Q: The target is a nucleotidyltransferase substrate binding protein from an unclassified Endozoicomonas.

Target sequence: MTPTPDDRWKQRFENYQNALAVLDSAVAAVQAAPEDILYRIALIQSFKFSWELGWKVMKDYLNYEGIEVQPSPRQVIKQAFQQQIISDGQLWIDMLEASTMSHAYDNQKAQQAAKAIQHRYHPALVALSDCFTGRVTP

Starting minibinder: MTPREQILKILQLAQKIFNGISKDEKEQEKVKELVDAVAYNNLSEEEIKEILKEIFDMILEAV

A model of the two together, with the target as the first chain:
């Protein structure tokens, strides 16, 4: 049975919320032990799949609202900003770039990414979850 | 909580994501076997690192 449009974005949103739970735990772990390589891998990787699910939830939601958007991260982010789903479009573009960078997990680029995830990206991903939580229940 | 217990908690949460995204029972069983390996065996840090990467790569491919 094919999911309805309402079921599609809500199903992806549930997956997004589960991904964010992993990221929450990874953030807490890195804060307690900043040099632990396993925690850093968990942080960076859970950021990547949380970001991927996040822009796709936005895509599915815009489609559900009848707003046609090219299925690319940049176009979805642009439309989401115009629809006030996100408040900082450039931050979301920064996350897109961070999500595609290859990391060796024990170098300075990985350390910089871990700091950006903890202090800039994670709060934005939580804010998106809060936005869609308010829209699940009319 | 020990570092091993914290990693196991993260992997169990990751398993929940994977089961929600992928409905392939063979892939779900593979992820379960990997998480169980961390839970019930005396794996080295390097073995745990490779399991962590494998599970998260499977999630990334499935999202």
């Amino acid at each position: 049975m094919t999911p309805t449009p309402d079921d599609r974005w809500k199903q992806r949103f549930e997956n997004y919320q589960n991904a964010l739970a992993v990221l929450d735990s990874a953030v807490a772990a890195v804060q307690a032990a900043p040099e632990d390589i396993l925690y850093r891998i968990a942080l960076i990787q859970s950021f990547k799949f949380s970001w991927e699910l996040g822009w796709k939830v936005m895509k599915d939601y815009l489609n559900y609202e009848g707003i046609e958007v090219q299925p690319s991260p940049r176009q979805v982010i642009k439309q989401a900003f115009q629809q006030q789903i996100i408040s900082d479009g450039q931050l979301w573009i920064d996350m897109l770039e961070a999500s595609t960078m290859s990391h060796a997990y024990d170098n300075q680029k990985a350390q910089q990414a871990a700091k950006a995830i903890q202090h800039r990206y994670h709060p934005a991903l939580v804010a998106l979850s809060d936005c869609f939580t308010g829209r699940v229940t009319p | 909580m020990t570092p091993r217990e914290q990693i196991l908690k993260i992997l169990q949460l990751a398993q929940k994501i994977f089961n929600g995204i992928s409905k392939d029972e063979k892939e779900q069983e593979k992820v379960k076997e990997l998480v169980d390996a961390v839970a019930y065996n005396n794996l080295s840090e390097e073995e745990i690192k490779e399991i962590l990467k494998e599970i998260f790569d499977m999630i990334l491919e499935a999202v």

A: All structures and binding outcomes here are computed, not measured.

Q: What does I to L at position 21 of the binder do?

A: Predicted binding is stronger, and this variant becomes the best design so far. Both side chains lie in the binder's first helix against the target's N15. Nearby, binder L13 picks up target A21, while binder I17 loses target V22. Leucine branches farther from the backbone and generally suits a helix better, which may help it settle here.

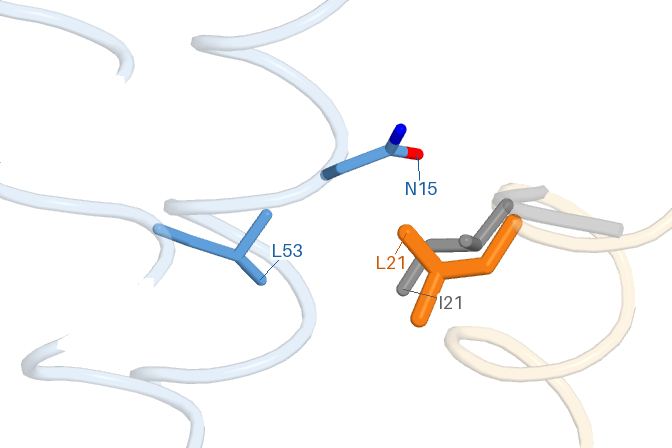
I to L at position 21 beside target N15 and L53, with the old side chain gray, the new one orange and target residues blue. Dashes in these pictures mark polar contacts in a single prediction; the text follows the consensus of the predictions, so the two can differ.

Q: With L21 in place, what about F to Y at position 56?

A: The variant is predicted to bind far more weakly. Either ring reaches from the binder's third helix to target A42, Q45 and F49, but with tyrosine the neighboring D57 loses its hydrogen bond to target Q45. The added hydroxyl may fit poorly in this largely nonpolar spot. F56 stays.

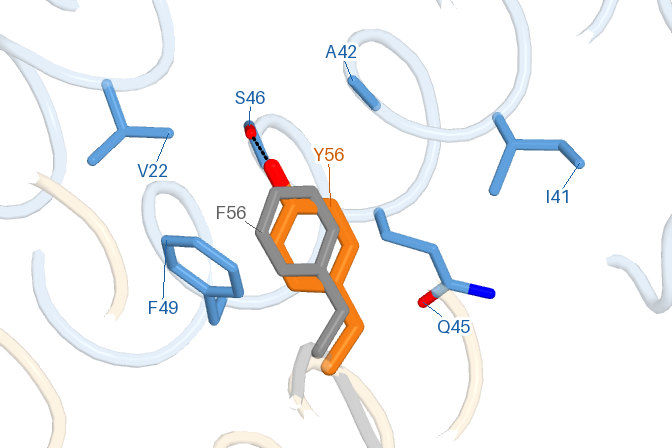
F to Y at position 56, with target A42, Q45 and F49.

Q: And I to A at position 59?

A: Predicted binding drops sharply, so I59 is kept. Alanine still touches the target's F49 from the third helix, but a methyl group probably covers much less of that ring. The binder's L13 and K16 also slip away from target A21 and N18.

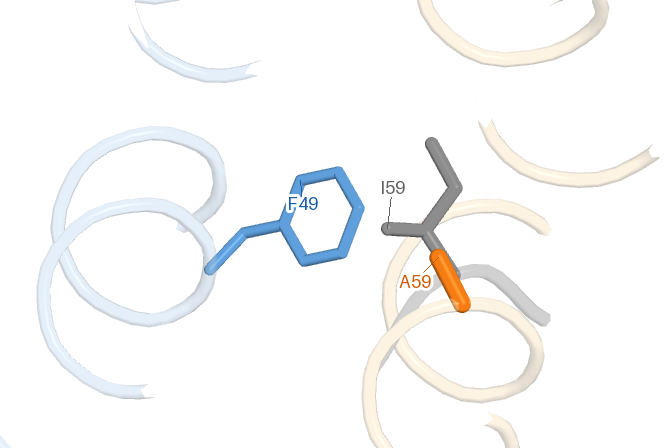
I to A at position 59, next to target F49.

Q: Suppose that same replacement comes with P to R at position 3 and Q to F at position 6.

A: Predicted binding is weaker than for the best design so far, and none of them is adopted. In the first helix, proline only grazed target Y39, whereas arginine lies along L38 and Y39 and forms a salt bridge with target D36. F6 keeps glutamine's contacts with target A29 and Y39 but cannot hydrogen bond to the backbone of S25. The loss is smaller than with A59 alone, so the added pair seems to compensate in part.

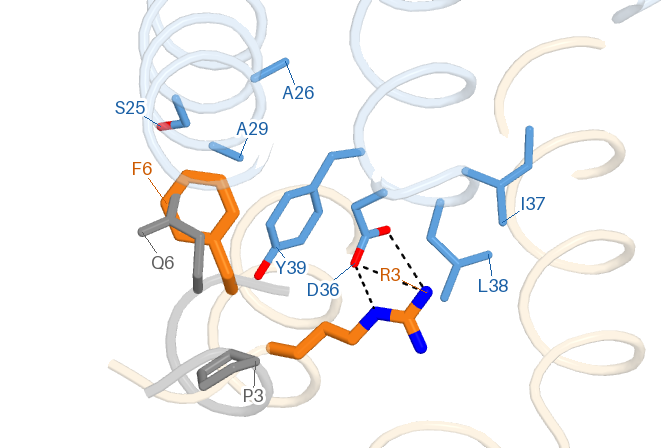
Q to F at position 6 and P to R at position 3, with target S25, A29, D36, L38 and Y39.

Q: What if P to R at position 3 and Q to F at position 6 are joined by V to A at position 63?

A: This gives much weaker predicted binding and is dropped. R3 again pairs with target D36, and F6 again lacks the hydrogen bond. At the binder's tip, alanine retains valine's backbone hydrogen bond to target K56 and its contacts with E52 and L53, but no longer reaches F49. Uncovering that ring may contribute, though the replacements cannot be separated here.

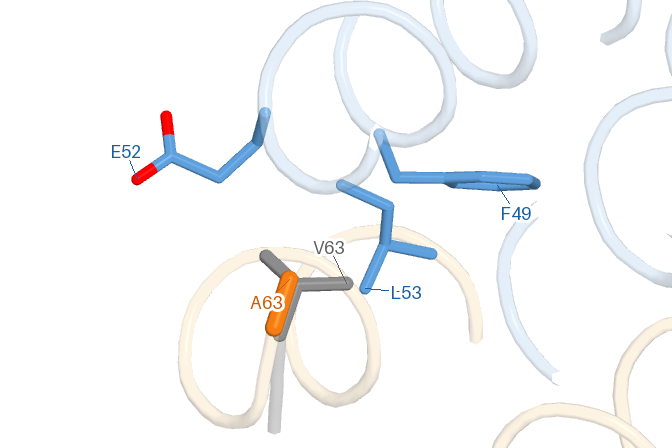
V to A at position 63, near target F49, E52 and L53.

Q: How does Q to F at position 6 fare alone?

A: Binding is predicted to be far weaker, so Q6 remains. The ring rests on target A28, A29 and Y39, giving up the hydrogen bond to the S25 backbone. Extra nonpolar surface apparently does not make up for glutamine's amide.

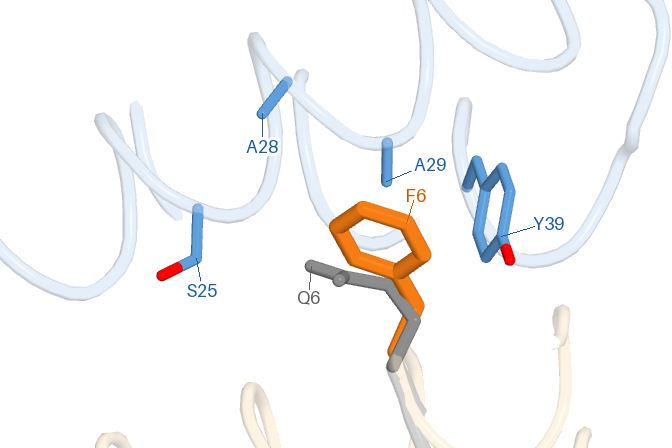
Q to F at position 6, with target S25, A28, A29 and Y39.

Q: What happens with L to V at position 13?

A: Predicted binding falls steeply, and leucine stays. From the first helix, leucine spans target A21 and V22, while valine reaches only V22. Binder Q6, I10 and K16 lose contacts too, suggesting that the shorter residue, which is also less suited to helices, loosens this whole stretch.

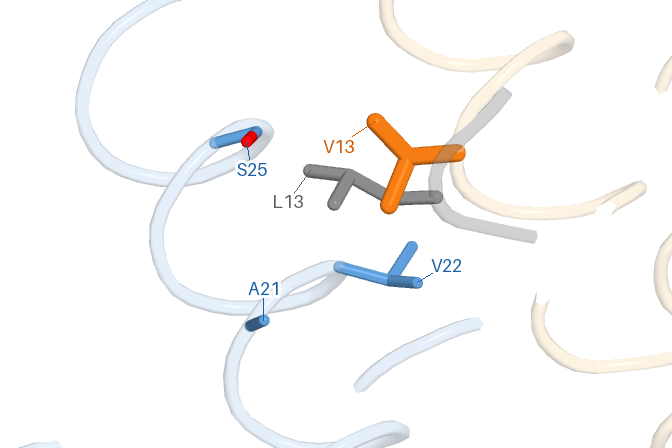
L to V at position 13, facing target A21, V22 and S25.

Q: Consider E to M at position 45, F to N at position 56 and D to S at position 57.

A: Together they make predicted binding far weaker and are discarded. All sit in the third helix. Methionine removes a negative charge near target D36 and adds contact with I37, which looks favorable. However, N56 touches only target Q45, abandoning A42 and F49, and S57 loses aspartate's hydrogen bond to Q45. Those losses plausibly dominate.

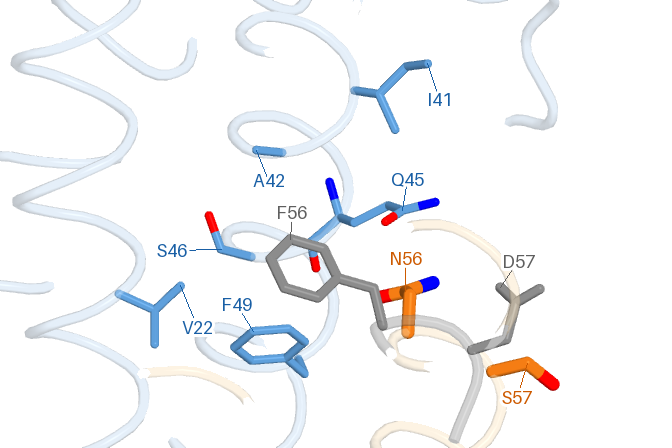
F to N at position 56 and D to S at position 57, with target A42, Q45 and F49.

Q: What about P to R at position 3, E to K at position 25 and L to I at position 60?

A: Predicted binding is stronger, making this the best design so far, with all three carried forward alongside L21. R3 adds the salt bridge to target D36 and rests against L38 and Y39, and binder E45 no longer sits close to D36's like charge. Position 25, in the second helix, has no lasting target contact before or after. I60, in the third, meets target K48 and F49 as leucine did. Arginine offers the most visible explanation, but no variant isolates it.

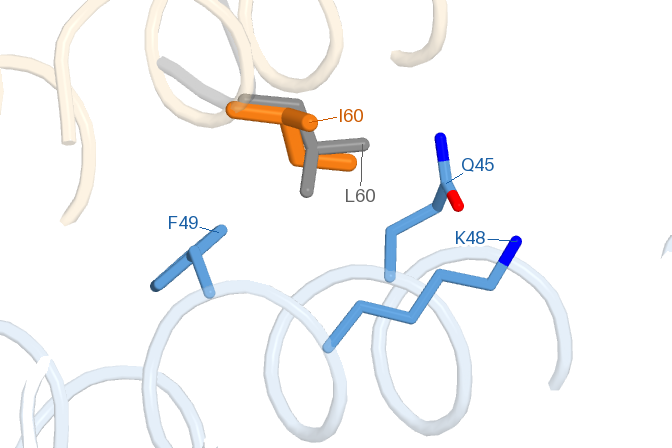
L to I at position 60, beside target Q45, K48 and F49.

Q: From there, what do R to N at position 3, I to W at position 7 and K to T at position 9 do?

A: They weaken predicted binding greatly and are not kept. Asparagine trades the salt bridge with target D36 for a hydrogen bond to Y39. Tryptophan keeps isoleucine's contacts with target L38 and Y39 and extends to A42, which binder I10 loses. Position 9 only brushes target S25 either way. The missing charge pair or crowding by tryptophan could be responsible.

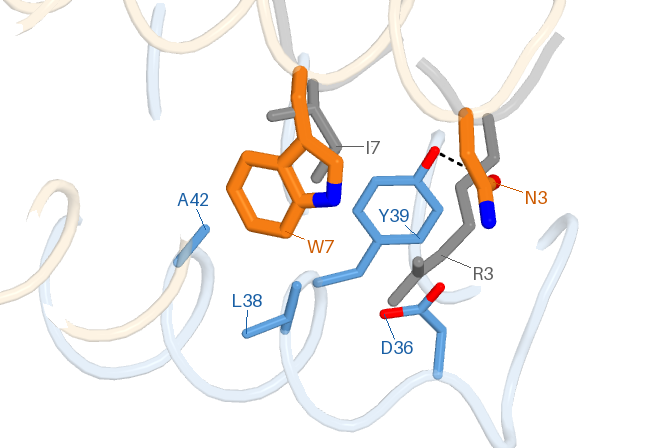
I to W at position 7 and R to N at position 3, with target D36, L38, Y39 and A42.

Q: How does F to Y at position 56 behave in this newer design?

A: Once more, predicted binding is far weaker. Phenylalanine here reaches target V22 as well as A42, Q45 and F49. Tyrosine loses V22, and the hydrogen bond from binder D57 to target Q45 again disappears. The repeat supports the idea that the hydroxyl is hard to accommodate, and F56 is retained.

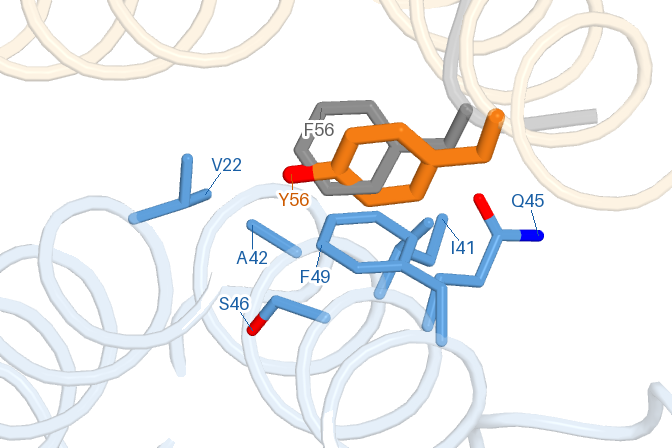
F to Y at position 56, with target V22, A42, Q45 and F49.

Q: And L to Q at position 21?

A: The prediction is weaker binding, so L21 stays. Leucine sits against target N15, whereas glutamine only skims N15 and L53. Although N15 is polar, close nonpolar packing seems to serve better here than another amide.

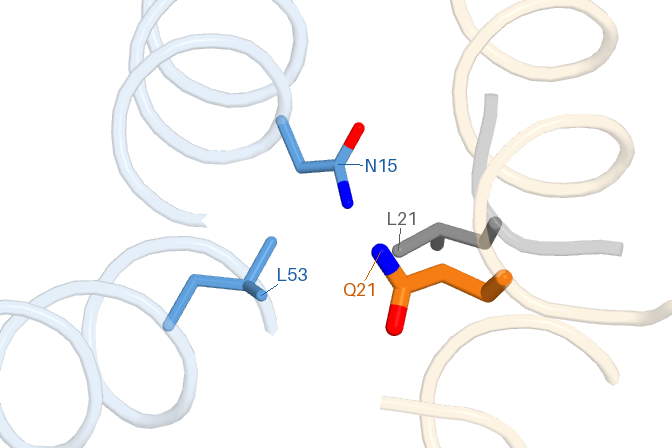
L to Q at position 21, near target N15 and L53.

Q: What comes of K to Y at position 53?

A: Predicted binding is essentially unchanged, and lysine is kept. Both residues touch target I41 from the third helix. Tyrosine also reaches target Q45 and H103, while binder L52 loses I41. The gains and loss may cancel, so touching more of the target need not help.

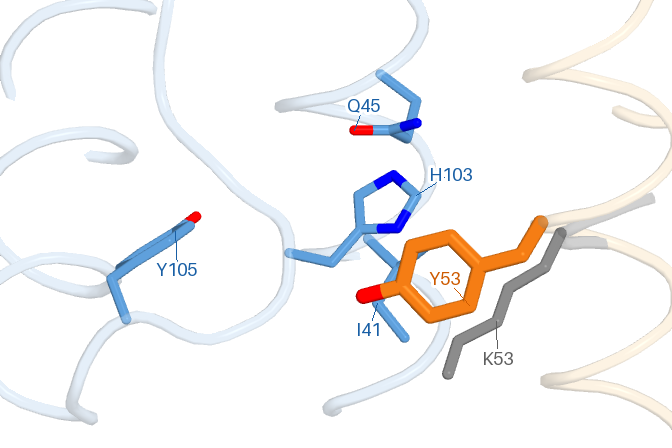
K to Y at position 53, with target I41, Q45, H103 and Y105.

Q: What about F to A at position 56?

A: This variant has weaker predicted binding and is set aside. Alanine stays by target Q45 and F49 but cannot reach V22 or A42. The penalty is smaller than tyrosine's, suggesting that leaving this space partly empty costs less than filling it with an ill-suited group.

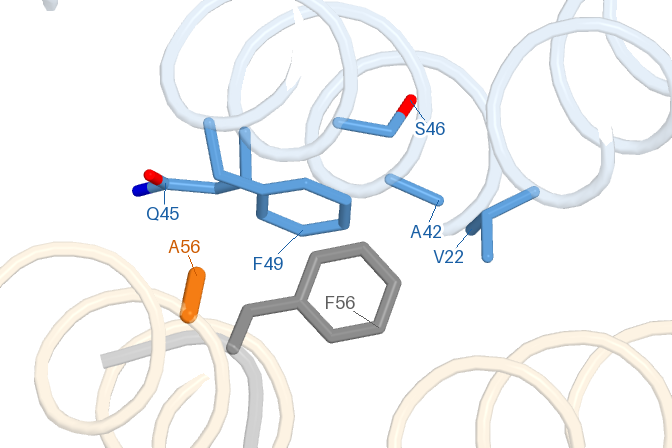
F to A at position 56, facing target V22, A42, Q45 and F49.

Q: Take R to K at position 3, L to F at position 52 and F to K at position 56.

A: Predicted binding is much weaker, and the best design so far stands. K3 preserves the salt bridge with target D36. F52 keeps target I41 but exchanges L38 for A42. K56 loses target V22 and A42 and brings a positive charge close to target K48. That repulsion, in place of a nonpolar ring, is a likely contributor, though it is not tested alone.

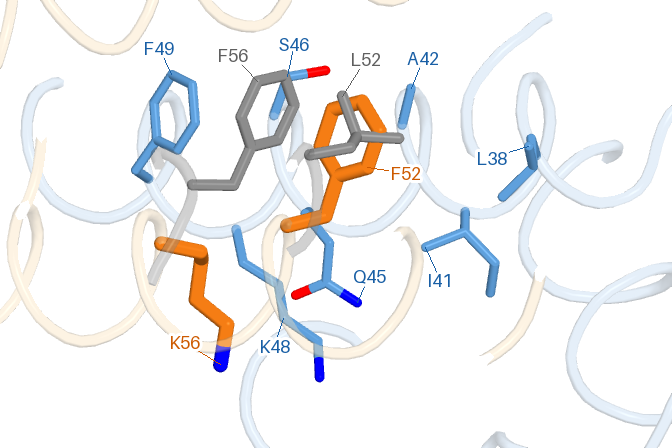
F to K at position 56 and L to F at position 52, with target L38, I41, A42, K48 and F49.

Q: What if the replacements are all nonpolar: L to I at position 13, L to I at position 52 and F to I at position 56?

A: Binding is predicted to be far weaker, and none is retained. The original binder residues cover target A21, V22, L38, I41, A42, Q45 and F49. The variant has no reliably placed complex, so its contacts cannot explain the result. Side-chain shape may matter as well as nonpolar character.

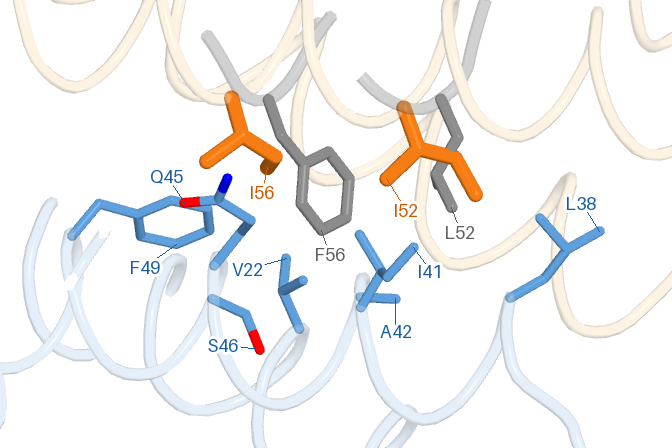
F to I at position 56 and L to I at position 52, with target V22, L38, I41, A42 and F49.

Q: How does L to H at position 21 compare?

A: It weakens predicted binding, leaving leucine in place. Histidine keeps the contact with target N15, adds a hydrogen bond to it and touches target L53. However, binder L13, K16 and I17 lose target A21, N18 and N15, respectively. As with glutamine, a polar residue here may shift the first helix unfavorably.

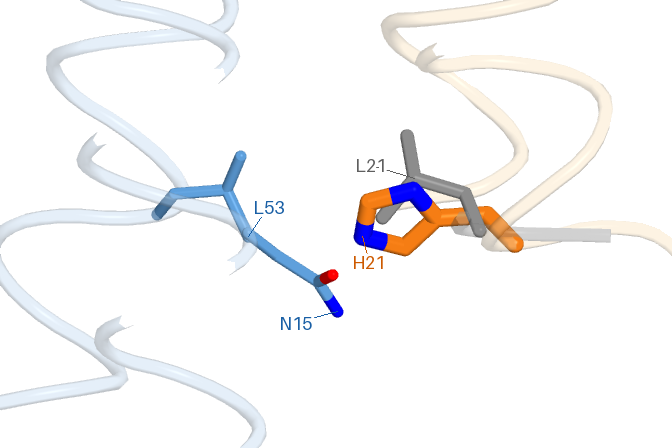
L to H at position 21, beside target N15 and L53.

Q: And I to M at position 17, L to I at position 52 and I to L at position 60?

A: Predicted binding stays about the same, so these are not adopted. In the first helix, methionine keeps target N18 and A19 and trades N15 for V22 and F49. I52 keeps target L38 but loses I41, and L60 meets target K48 and F49 as before. The replacements may each be tolerated, or their effects may offset one another.

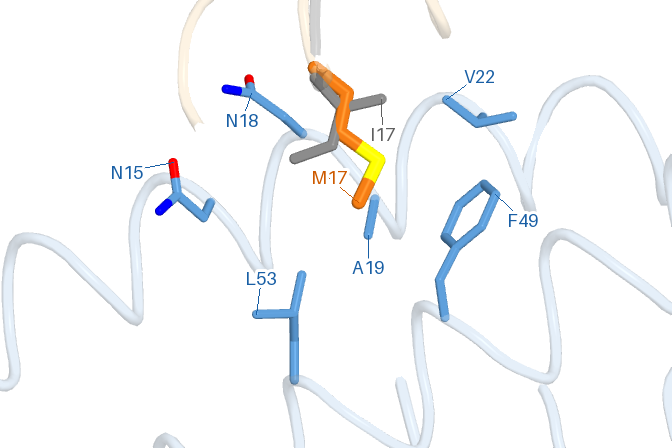
I to M at position 17, with target N15, N18, A19, V22 and F49.

Q: Which design is best overall?

A: It is the one carrying P to R at position 3, I to L at position 21, E to K at position 25 and L to I at position 60. Its interface is modelled with confidence, and its predicted binding is stronger than the starting design's.

Final sequence: MTRREQILKILQLAQKIFNGLSKDKKEQEKVKELVDAVAYNNLSEEEIKEILKEIFDMIIEAV

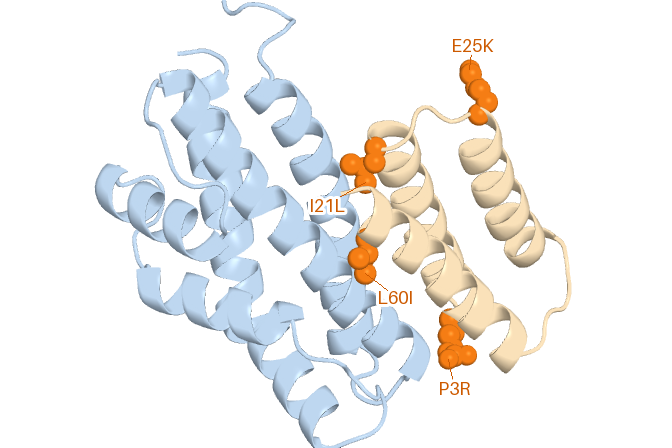
The whole final complex, with the target pale blue, the binder pale orange and side chains that differ from the start as orange spheres.

Q: What does this target want from a binder?

A: The predictions favor well-fitted nonpolar side chains on the binder's first and third helices. Single replacements support phenylalanine at 56 against target V22, A42, Q45 and F49, isoleucine at 59 on F49, leucine at 13 across A21 and V22, and leucine at 21 by N15. Binder I7, I10, I17, L52, I60 and V63 complete that surface, though their individual importance is less certain.

Among polar residues, the predictions favor glutamine at 6, hydrogen bonding to target S25. A positive residue at 3 opposite target D36 and aspartate at 57 beside target Q45 also look useful, without being isolated. Position 53 accepts lysine or tyrosine.

The predictions argue against shrinking positions 13, 56 or 59, putting phenylalanine at 6 or making 21 polar. Above all, they favor keeping the plain ring at 56, with no added hydroxyl and probably no positive charge near target K48.